Q: A lone tyrosine sits among the methionines and polar side chains of this mostly helical site on Pheromone-binding protein 1, from Ditrysia.

The target sequence is: MANARWRFVSVVYALYLTSAVLGSQDLMAKMTKGFTRVVDDCKTELNVGDHIMQDMYNYWREDYQLINRDMGCMLLCMAKKLDLMDDQTMHHGKTEDFAKSHGADDDVAKKLVSVIHECEQQHTGIADDCMRVLEVAKCFRTKIHELKWAPSMEVIMEEVMTAV

The starting design, a 91-residue minibinder, is: SKAAEIAANLKKIFQVIKGADITVADKDEAYQLRYLLYLASKKWIANPTDATRAEVIEKAQNLYDGFAGLSDDKDDIRQVEEALDRIAGAV

Structure prediction before any mutation:
């Protein structure tokens, strides 16, 4: 009798956690799609070659080395064009609103912003804006993987690369 | 439209790779080859020239060769080949 009650609670809790994790991976893919709306504008403005599109595609792969300054410049340009920056950092409220507009609830949106700001605090010593943004983006990727929220390449392919 | 036909066949290729009985690492390799074809296709649609057309054909061939080397499933290979032929015929 007692084992049956605890098994039921454990199953319900496991189902809840699994659903929340899968929903967050879908959210991150939708945010990635939303963020890439300005890729072509920034690629043109910065006169960056096609090779940076590989960095953009592979961003969520933990084993992919992000070393190109142009990637940091692209991410900075994109964040600015989406009106997500407050001077040199991501704007708290605008970033929350961006996450919520892609399906985040309040708790997830706040967590995403806190992760971004934590990463920004770790890299305030980097004077070059593009390199600082690149290091923040690498830190963010790592922390999102630790949360199990990072989308797989299948999820990215399905959500982001559906229209030509 | 040609863009719609290309998009439909890129989606078909994605579905075949996703359903294939190959390792995650091999799927990631096939997805990378599909991404290069996707980029070439976008460039051709935006600016159809002999050079952008040739890039689509090259990336389509690379994807066929790569996937045929990764999969043992003749049906999957045939479905990918059919979709690639339709893309090549559209450009």
């Amino acid at each position: 009798m007692a084992n049956a009650r605890w098994r039921f609670v454990s199953v319900v809790y496991a189902l809840y956690l699994t659903s929340a994790v899968l929903g967050s991976q879908d959210l991150m893919a939708k945010m990635t799609k939303g963020f890439t709306r300005v890729v072509d504008d920034c690629k043109t403005e910065l006169n960056v070659g096609d090779h940076i599109m590989q960095d953009m595609y592979n961003y969520w792969r933990e084993d992919y080395q992000l070393i190109n300054r142009d990637m940091g410049c692209m991410l900075l340009c994109m964040a600015k064009k989406l009106d997500l920056m407050d001077d040199q950092t991501m704007h708290h409220g605008k970033t929350e609103d961006f996450a919520k507009s892609h399906g985040a609830d309040d708790d997830v949106a706040k967590k995403l912003v806190s992760v971004i700001h934590e990463c920004e605090q770790q890299h305030t010593g980097i004077a070059d804006d593009c390199m600082r943004v690149l290091e923040v983006a690498k830190c963010f990727r790592t922390k999102i993987h630790e949360l199990k929220w990072a989308p797989s390449m299948e999820v990215i392919m399905e959500e982001v690369m559906t229209a030509v | 439209s040609k863009a719609a036909e290309i998009a439909a066949n890129l989606k078909k290729i994605f579905q075949v790779i996703k359903g294939a009985d190959i390792t995650v690492a091999d799927k990631d390799e096939a997805y990378q080859l599909r991404y290069l074809l996707y980029l070439a296709s976008k460039k051709w649609i935006a600016n159809p020239t002999d050079a952008t057309r040739a890039e689509v054909i090259e990336k389509a061939q690379n994807l066929y060769d790569g996937f045929a080397g990764l999969s043992d499933d003749k049906d999957d290979i045939r479905q990918v080949e059919e979709a690639l032929d339709r893309i090549a015929g559209a450009v």

How is each mutation judged?

A: Each trial is compared with the parent, the best design so far. All structures and outcomes are computed predictions, and none has been checked by experiment.

Q: What does K42→E do in the binder's second helix?

A: It is expected to hurt. K42 rests against target V164, whereas the glutamate variant cannot be placed reliably. A negative charge may be unwelcome near target D40.

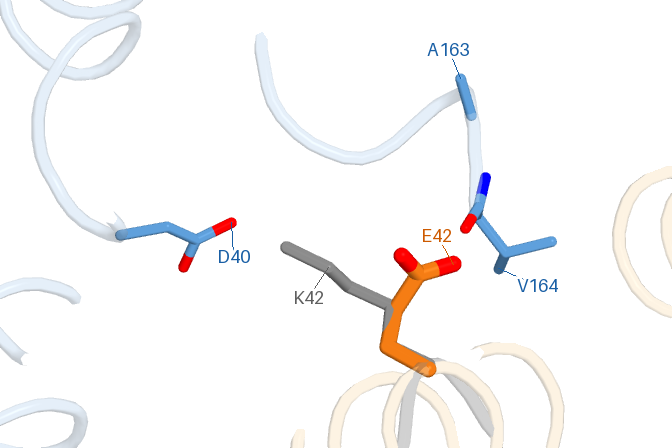
K42→E overlaid on the parent's pose, with the old side chain gray, the new one orange and target D40, A163 and V164 blue. These views use one predicted model apiece and draw its polar contacts as dashes; the discussion ignores those that don't recur across predictions.

Q: And K42→Y?

A: This also underperforms in silico, with no dependable binding position. Since a neutral ring fares poorly too, lysine's charge or flexibility may suit the space beside target V164.

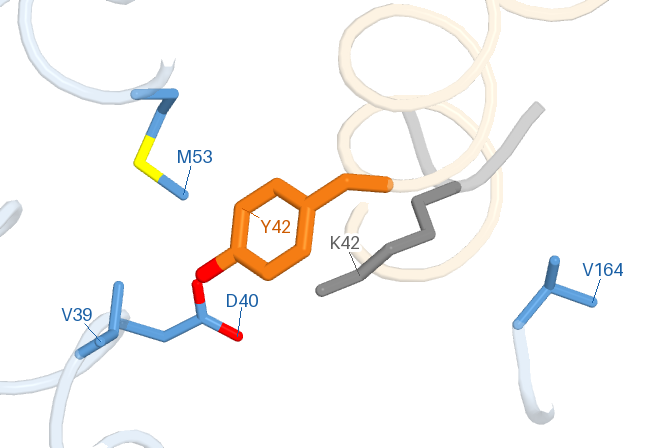
K42→Y overlaid on the parent's pose, with target V39, D40, M53 and V164.

Q: What about F14→L in the first helix?

A: It is expected to hurt badly. F14 lies against target M157 and E158, and with leucine the docking becomes uncertain. The smaller side chain probably cannot cover the same surface.

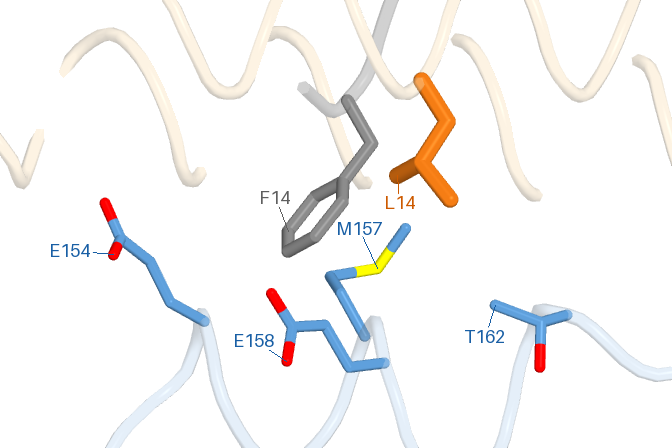
F14→L beside target E154, M157, E158 and T162.

Q: How do Y31→I and K42→L fare together?

A: The pair underperforms severely in silico. Binder Y31 hydrogen-bonds to target E154 and leans on M157, while binder K42 meets target V164. The variant has no trustworthy placement, and the blame cannot be divided between the mutations.

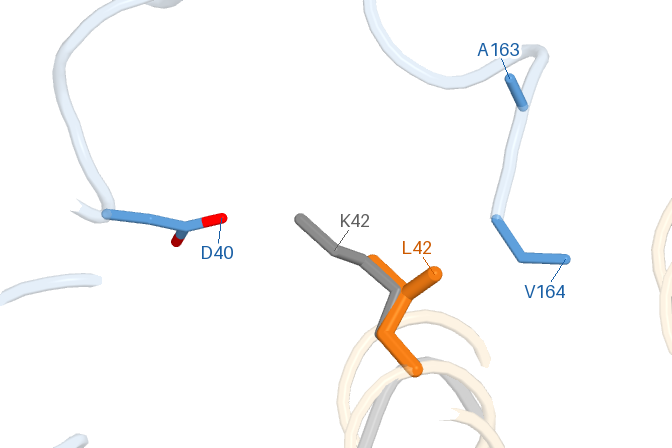
K42→L overlaid on the parent's pose, with target D40, A163 and V164.

Q: What happens with Q32→E in the second helix?

A: It comes out level, so the parent stays. Glutamate keeps glutamine's hydrogen bond to target Q54 and gives up its contact with Y57 at no apparent cost.

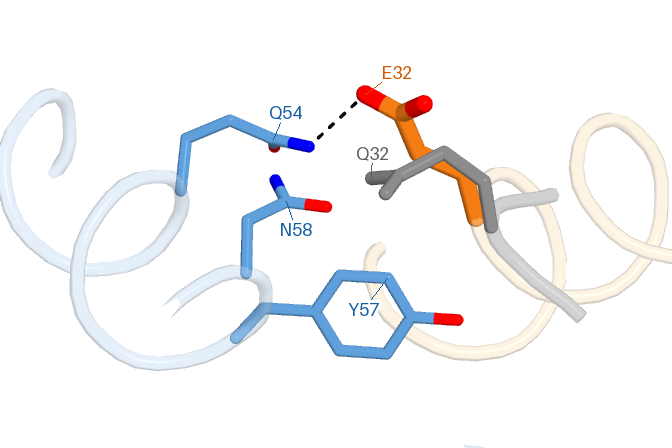
Q32→E facing target Q54, Y57 and N58.

Q: And Y31→K?

A: That is expected to hurt a great deal. Lysine might seem a natural partner for target E154, but the tyrosine's hydrogen bond and packing give way to an unreliable complex. Positive charge alone appears insufficient here.

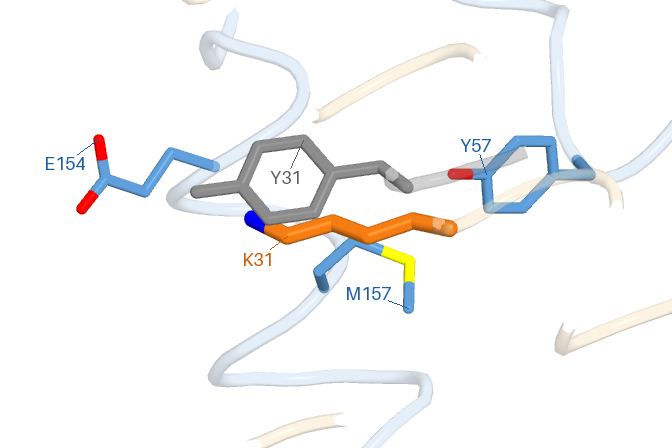
Y31→K near target Y57, E154 and M157.

Q: What comes of D28→N with Y35→F, both in the second helix?

A: The pair outperforms in silico and becomes the parent. Binder D28 only grazes target M153, and N28 has no lasting partner. F35 loses tyrosine's hydrogen bond to the target's M53 backbone, but still presses against M53, Y57 and M161 and adds Q54. Some packing on target M157 and V164 disappears elsewhere. A plain ring may suit this largely nonpolar patch, though neither mutation can be credited separately.

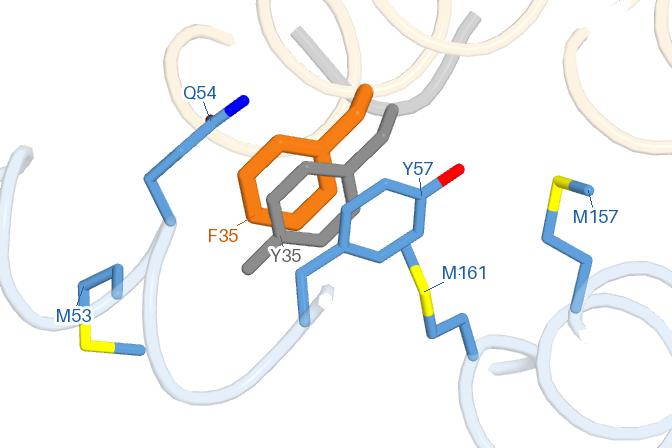
Y35→F among target M53, Q54, Y57, M157 and M161.

Q: Next door, what does L36→D do?

A: It makes little predicted difference and is not kept. Either side chain merely brushes target Q54, which suggests a peripheral position.

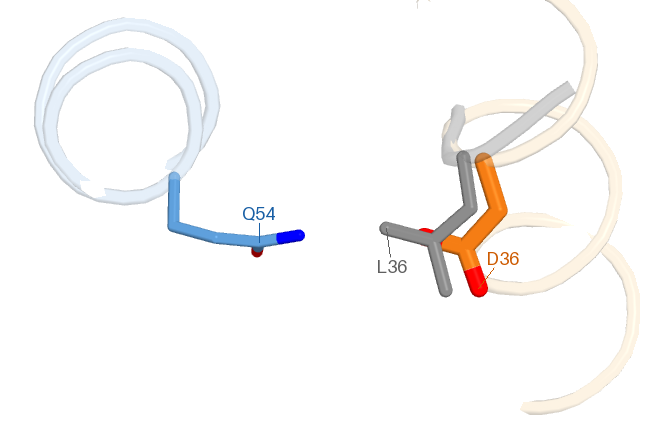
L36→D next to target Q54.

Q: How about Q32→N?

A: It is expected to help greatly, and it is carried forward. In this parent Q32 lies against target Y57, while N32 hydrogen-bonds to target Q54 and N58. The shorter side chain probably positions its amide better. Binder N28 also settles against target R61 and M153, although some contacts elsewhere lapse.

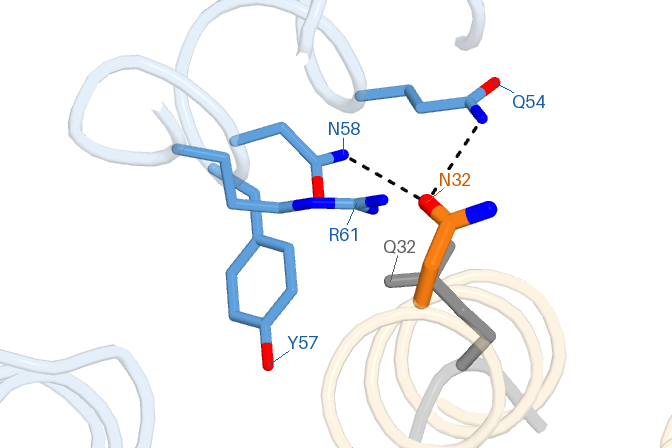
Q32→N with target Q54, Y57, N58 and R61.

Q: What about N28→L together with L39→F?

A: They underperform by a wide margin in silico. Binder N28 touches target R61 and M153, and binder L39 touches target D50, but the variant finds no reliable docking position. Added nonpolar bulk may fit poorly beside these charged residues, and either mutation could be responsible.

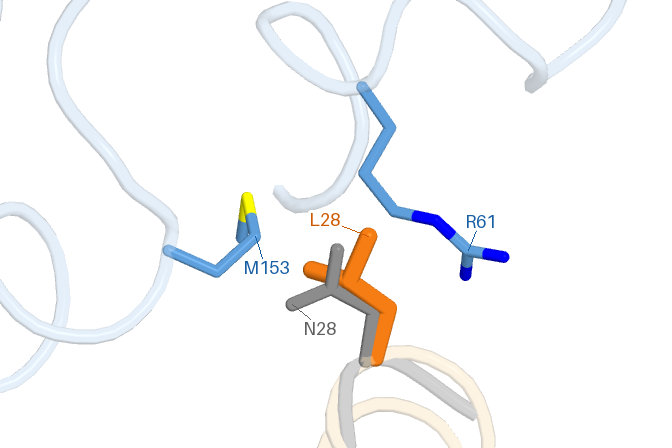
N28→L overlaid on the parent's pose, with target R61 and M153.

Q: And N28→E with K43→R?

A: This combination is expected to hurt. E28 keeps asparagine's packing and adds a salt bridge to target R61. R43 preserves lysine's bridge to target D50 but approaches the target's own K43. That repulsion might outweigh the new attraction, though the trial does not isolate it.

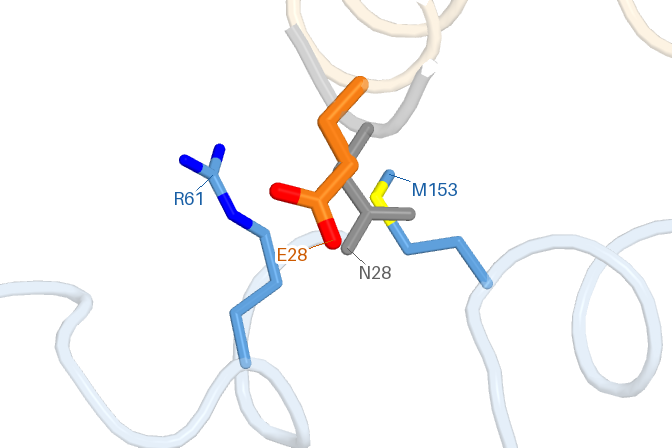
N28→E beside target R61 and M153.

Q: Back in the first helix, what does K18→P do?

A: It underperforms heavily in silico. Lysine's salt bridge to target E158 vanishes, proline holds no steady contact, and binder N32 loses its hydrogen bond to target Q54. Proline lacks a backbone amide hydrogen, so it may also distort the helix.

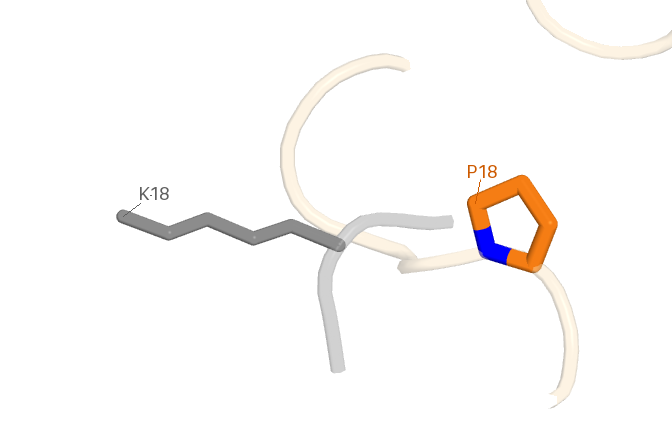
K18→P with the old binder overlaid on the new pose and no target residue near enough to draw.

Q: What about R34→L in the second helix?

A: It is expected to help, and this variant is the new parent. Arginine scarcely reaches target M157, whereas leucine nestles against it, plausibly a better match for nonpolar methionine. Binder L10 and K11 now meet target M161 as binder F35 and Y38 leave it, and K11 also reaches target V164.

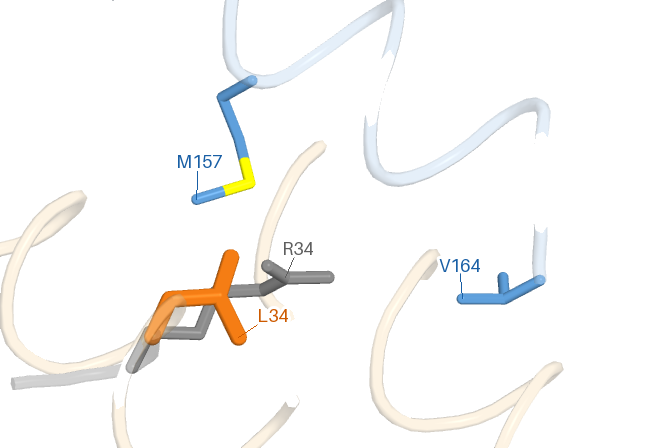
R34→L with target M157 and V164.

Q: How do E29→R and F35→H do together?

A: They roughly tie with the parent and are set aside. Binder position 29 loses its salt bridge to target R61 but also escapes the like charge of target D63. H35 retains the ring's packing on target Q54 and Y57, trades M53 and V160 for M157, and hydrogen-bonds to Q54. Gains and losses may cancel.

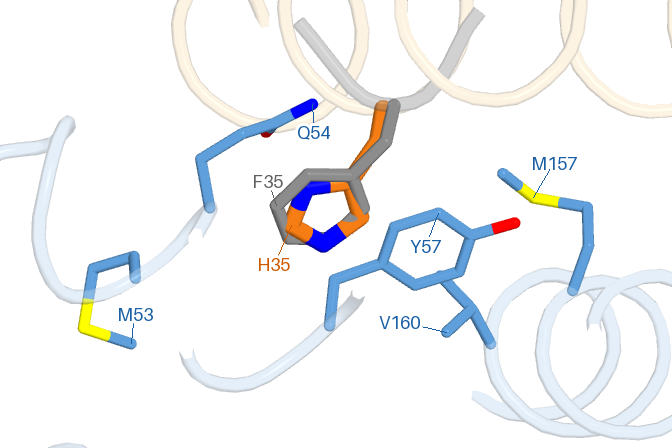
F35→H among target M53, Q54, Y57, M157 and V160.

Q: And Y31→R?

A: No real change is predicted, so tyrosine stays. Arginine drops the hydrogen bond to target E154 but lies along M153, E154 and M157. Its flat end may imitate a ring in a way lysine cannot, although the lysine trial has a different parent.

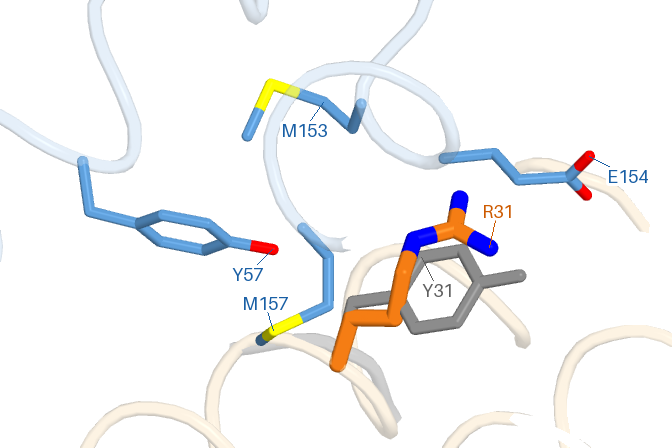
Y31→R near target Y57, M153, E154 and M157.

Q: What does L10→I do in the first helix?

A: It is about neutral in silico and is not adopted. Isoleucine keeps leucine's contact with target M161 and adds V164, so either nonpolar shape seems adequate.

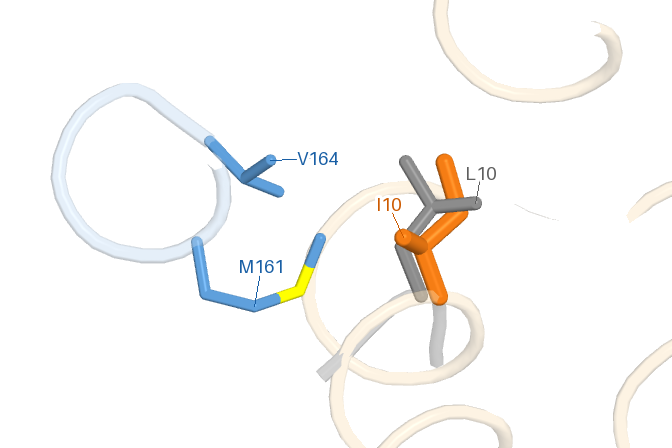
L10→I beside target M161 and V164.

Q: How about N32→H?

A: Histidine underperforms in silico. It rests on target Q54 without asparagine's hydrogen bonds to Q54 and N58, and binder N28 and E29 lose hold of target R61. The ring probably has the wrong geometry for this polar patch.

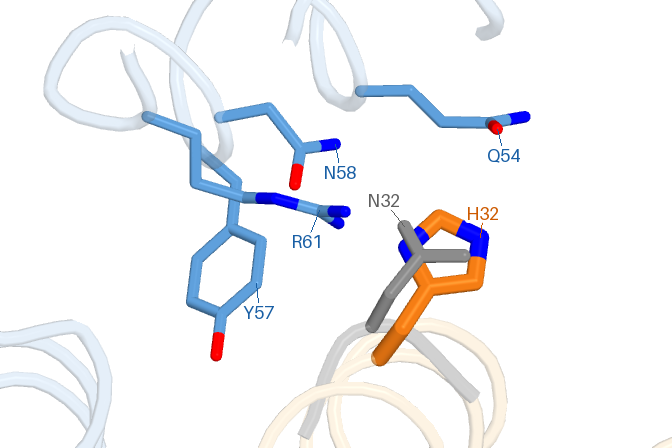
N32→H with target Q54, Y57, N58 and R61.

Q: And K11→E with L36→M?

A: The prediction is essentially unchanged, and the parent stands. Binder K11 sits against target M161 and V164, while E11 only skims M161. M36 touches target Q54 as leucine does. Both positions look tolerant, at least in combination.

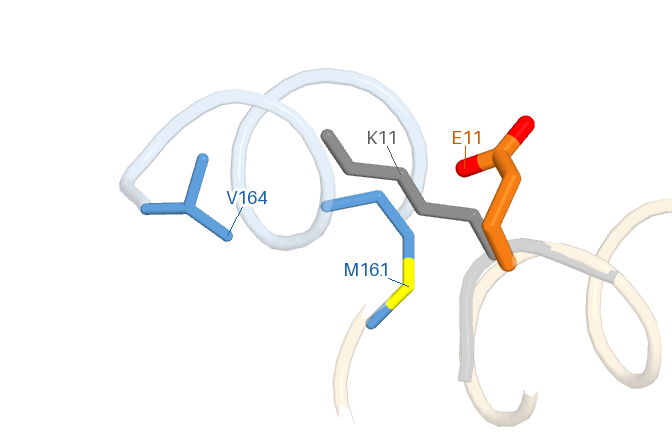
K11→E near target M161 and V164.

Q: Which design is best overall?

A: The one carrying D28→N, Q32→N, R34→L and Y35→F, which far outperforms the start in silico and has a confidently predicted interface.

Its sequence is: SKAAEIAANLKKIFQVIKGADITVADKNEAYNLLFLLYLASKKWIANPTDATRAEVIEKAQNLYDGFAGLSDDKDDIRQVEEALDRIAGAV

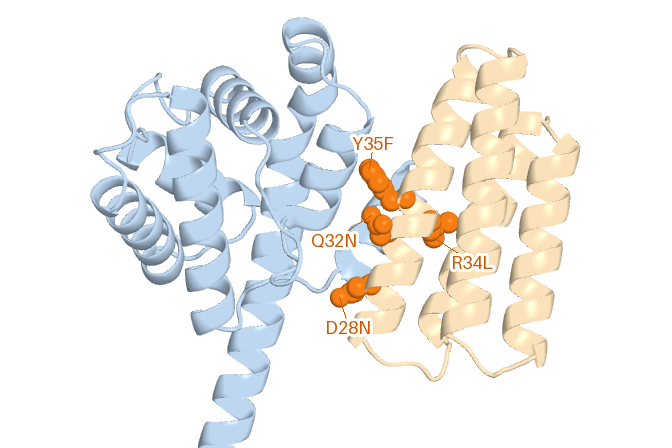
The final complex, with the target pale blue, the binder pale orange and side chains that differ from the start as orange spheres.

Q: What does this target want from a binder?

A: The predictions favor nonpolar cover for its methionines alongside well-placed polar groups. On the binder, that means aromatic F14 and nonpolar L34 against target M157, a broad side chain such as tyrosine or arginine at 31, and a ring at 35 against target Y57. Position 32 does best with a short amide that hydrogen-bonds to target Q54 and N58.

Around that core, they favor keeping binder N28 and the lysines at 18, 42 and 43, though the evidence for 28 and 43 comes only from paired mutations. Binder positions 10, 11 and 36 appear more forgiving.

They argue against leucine at 14, proline at 18, lysine at 31, histidine at 32, and glutamate or tyrosine at 42. An added salt bridge does not guarantee better predicted binding.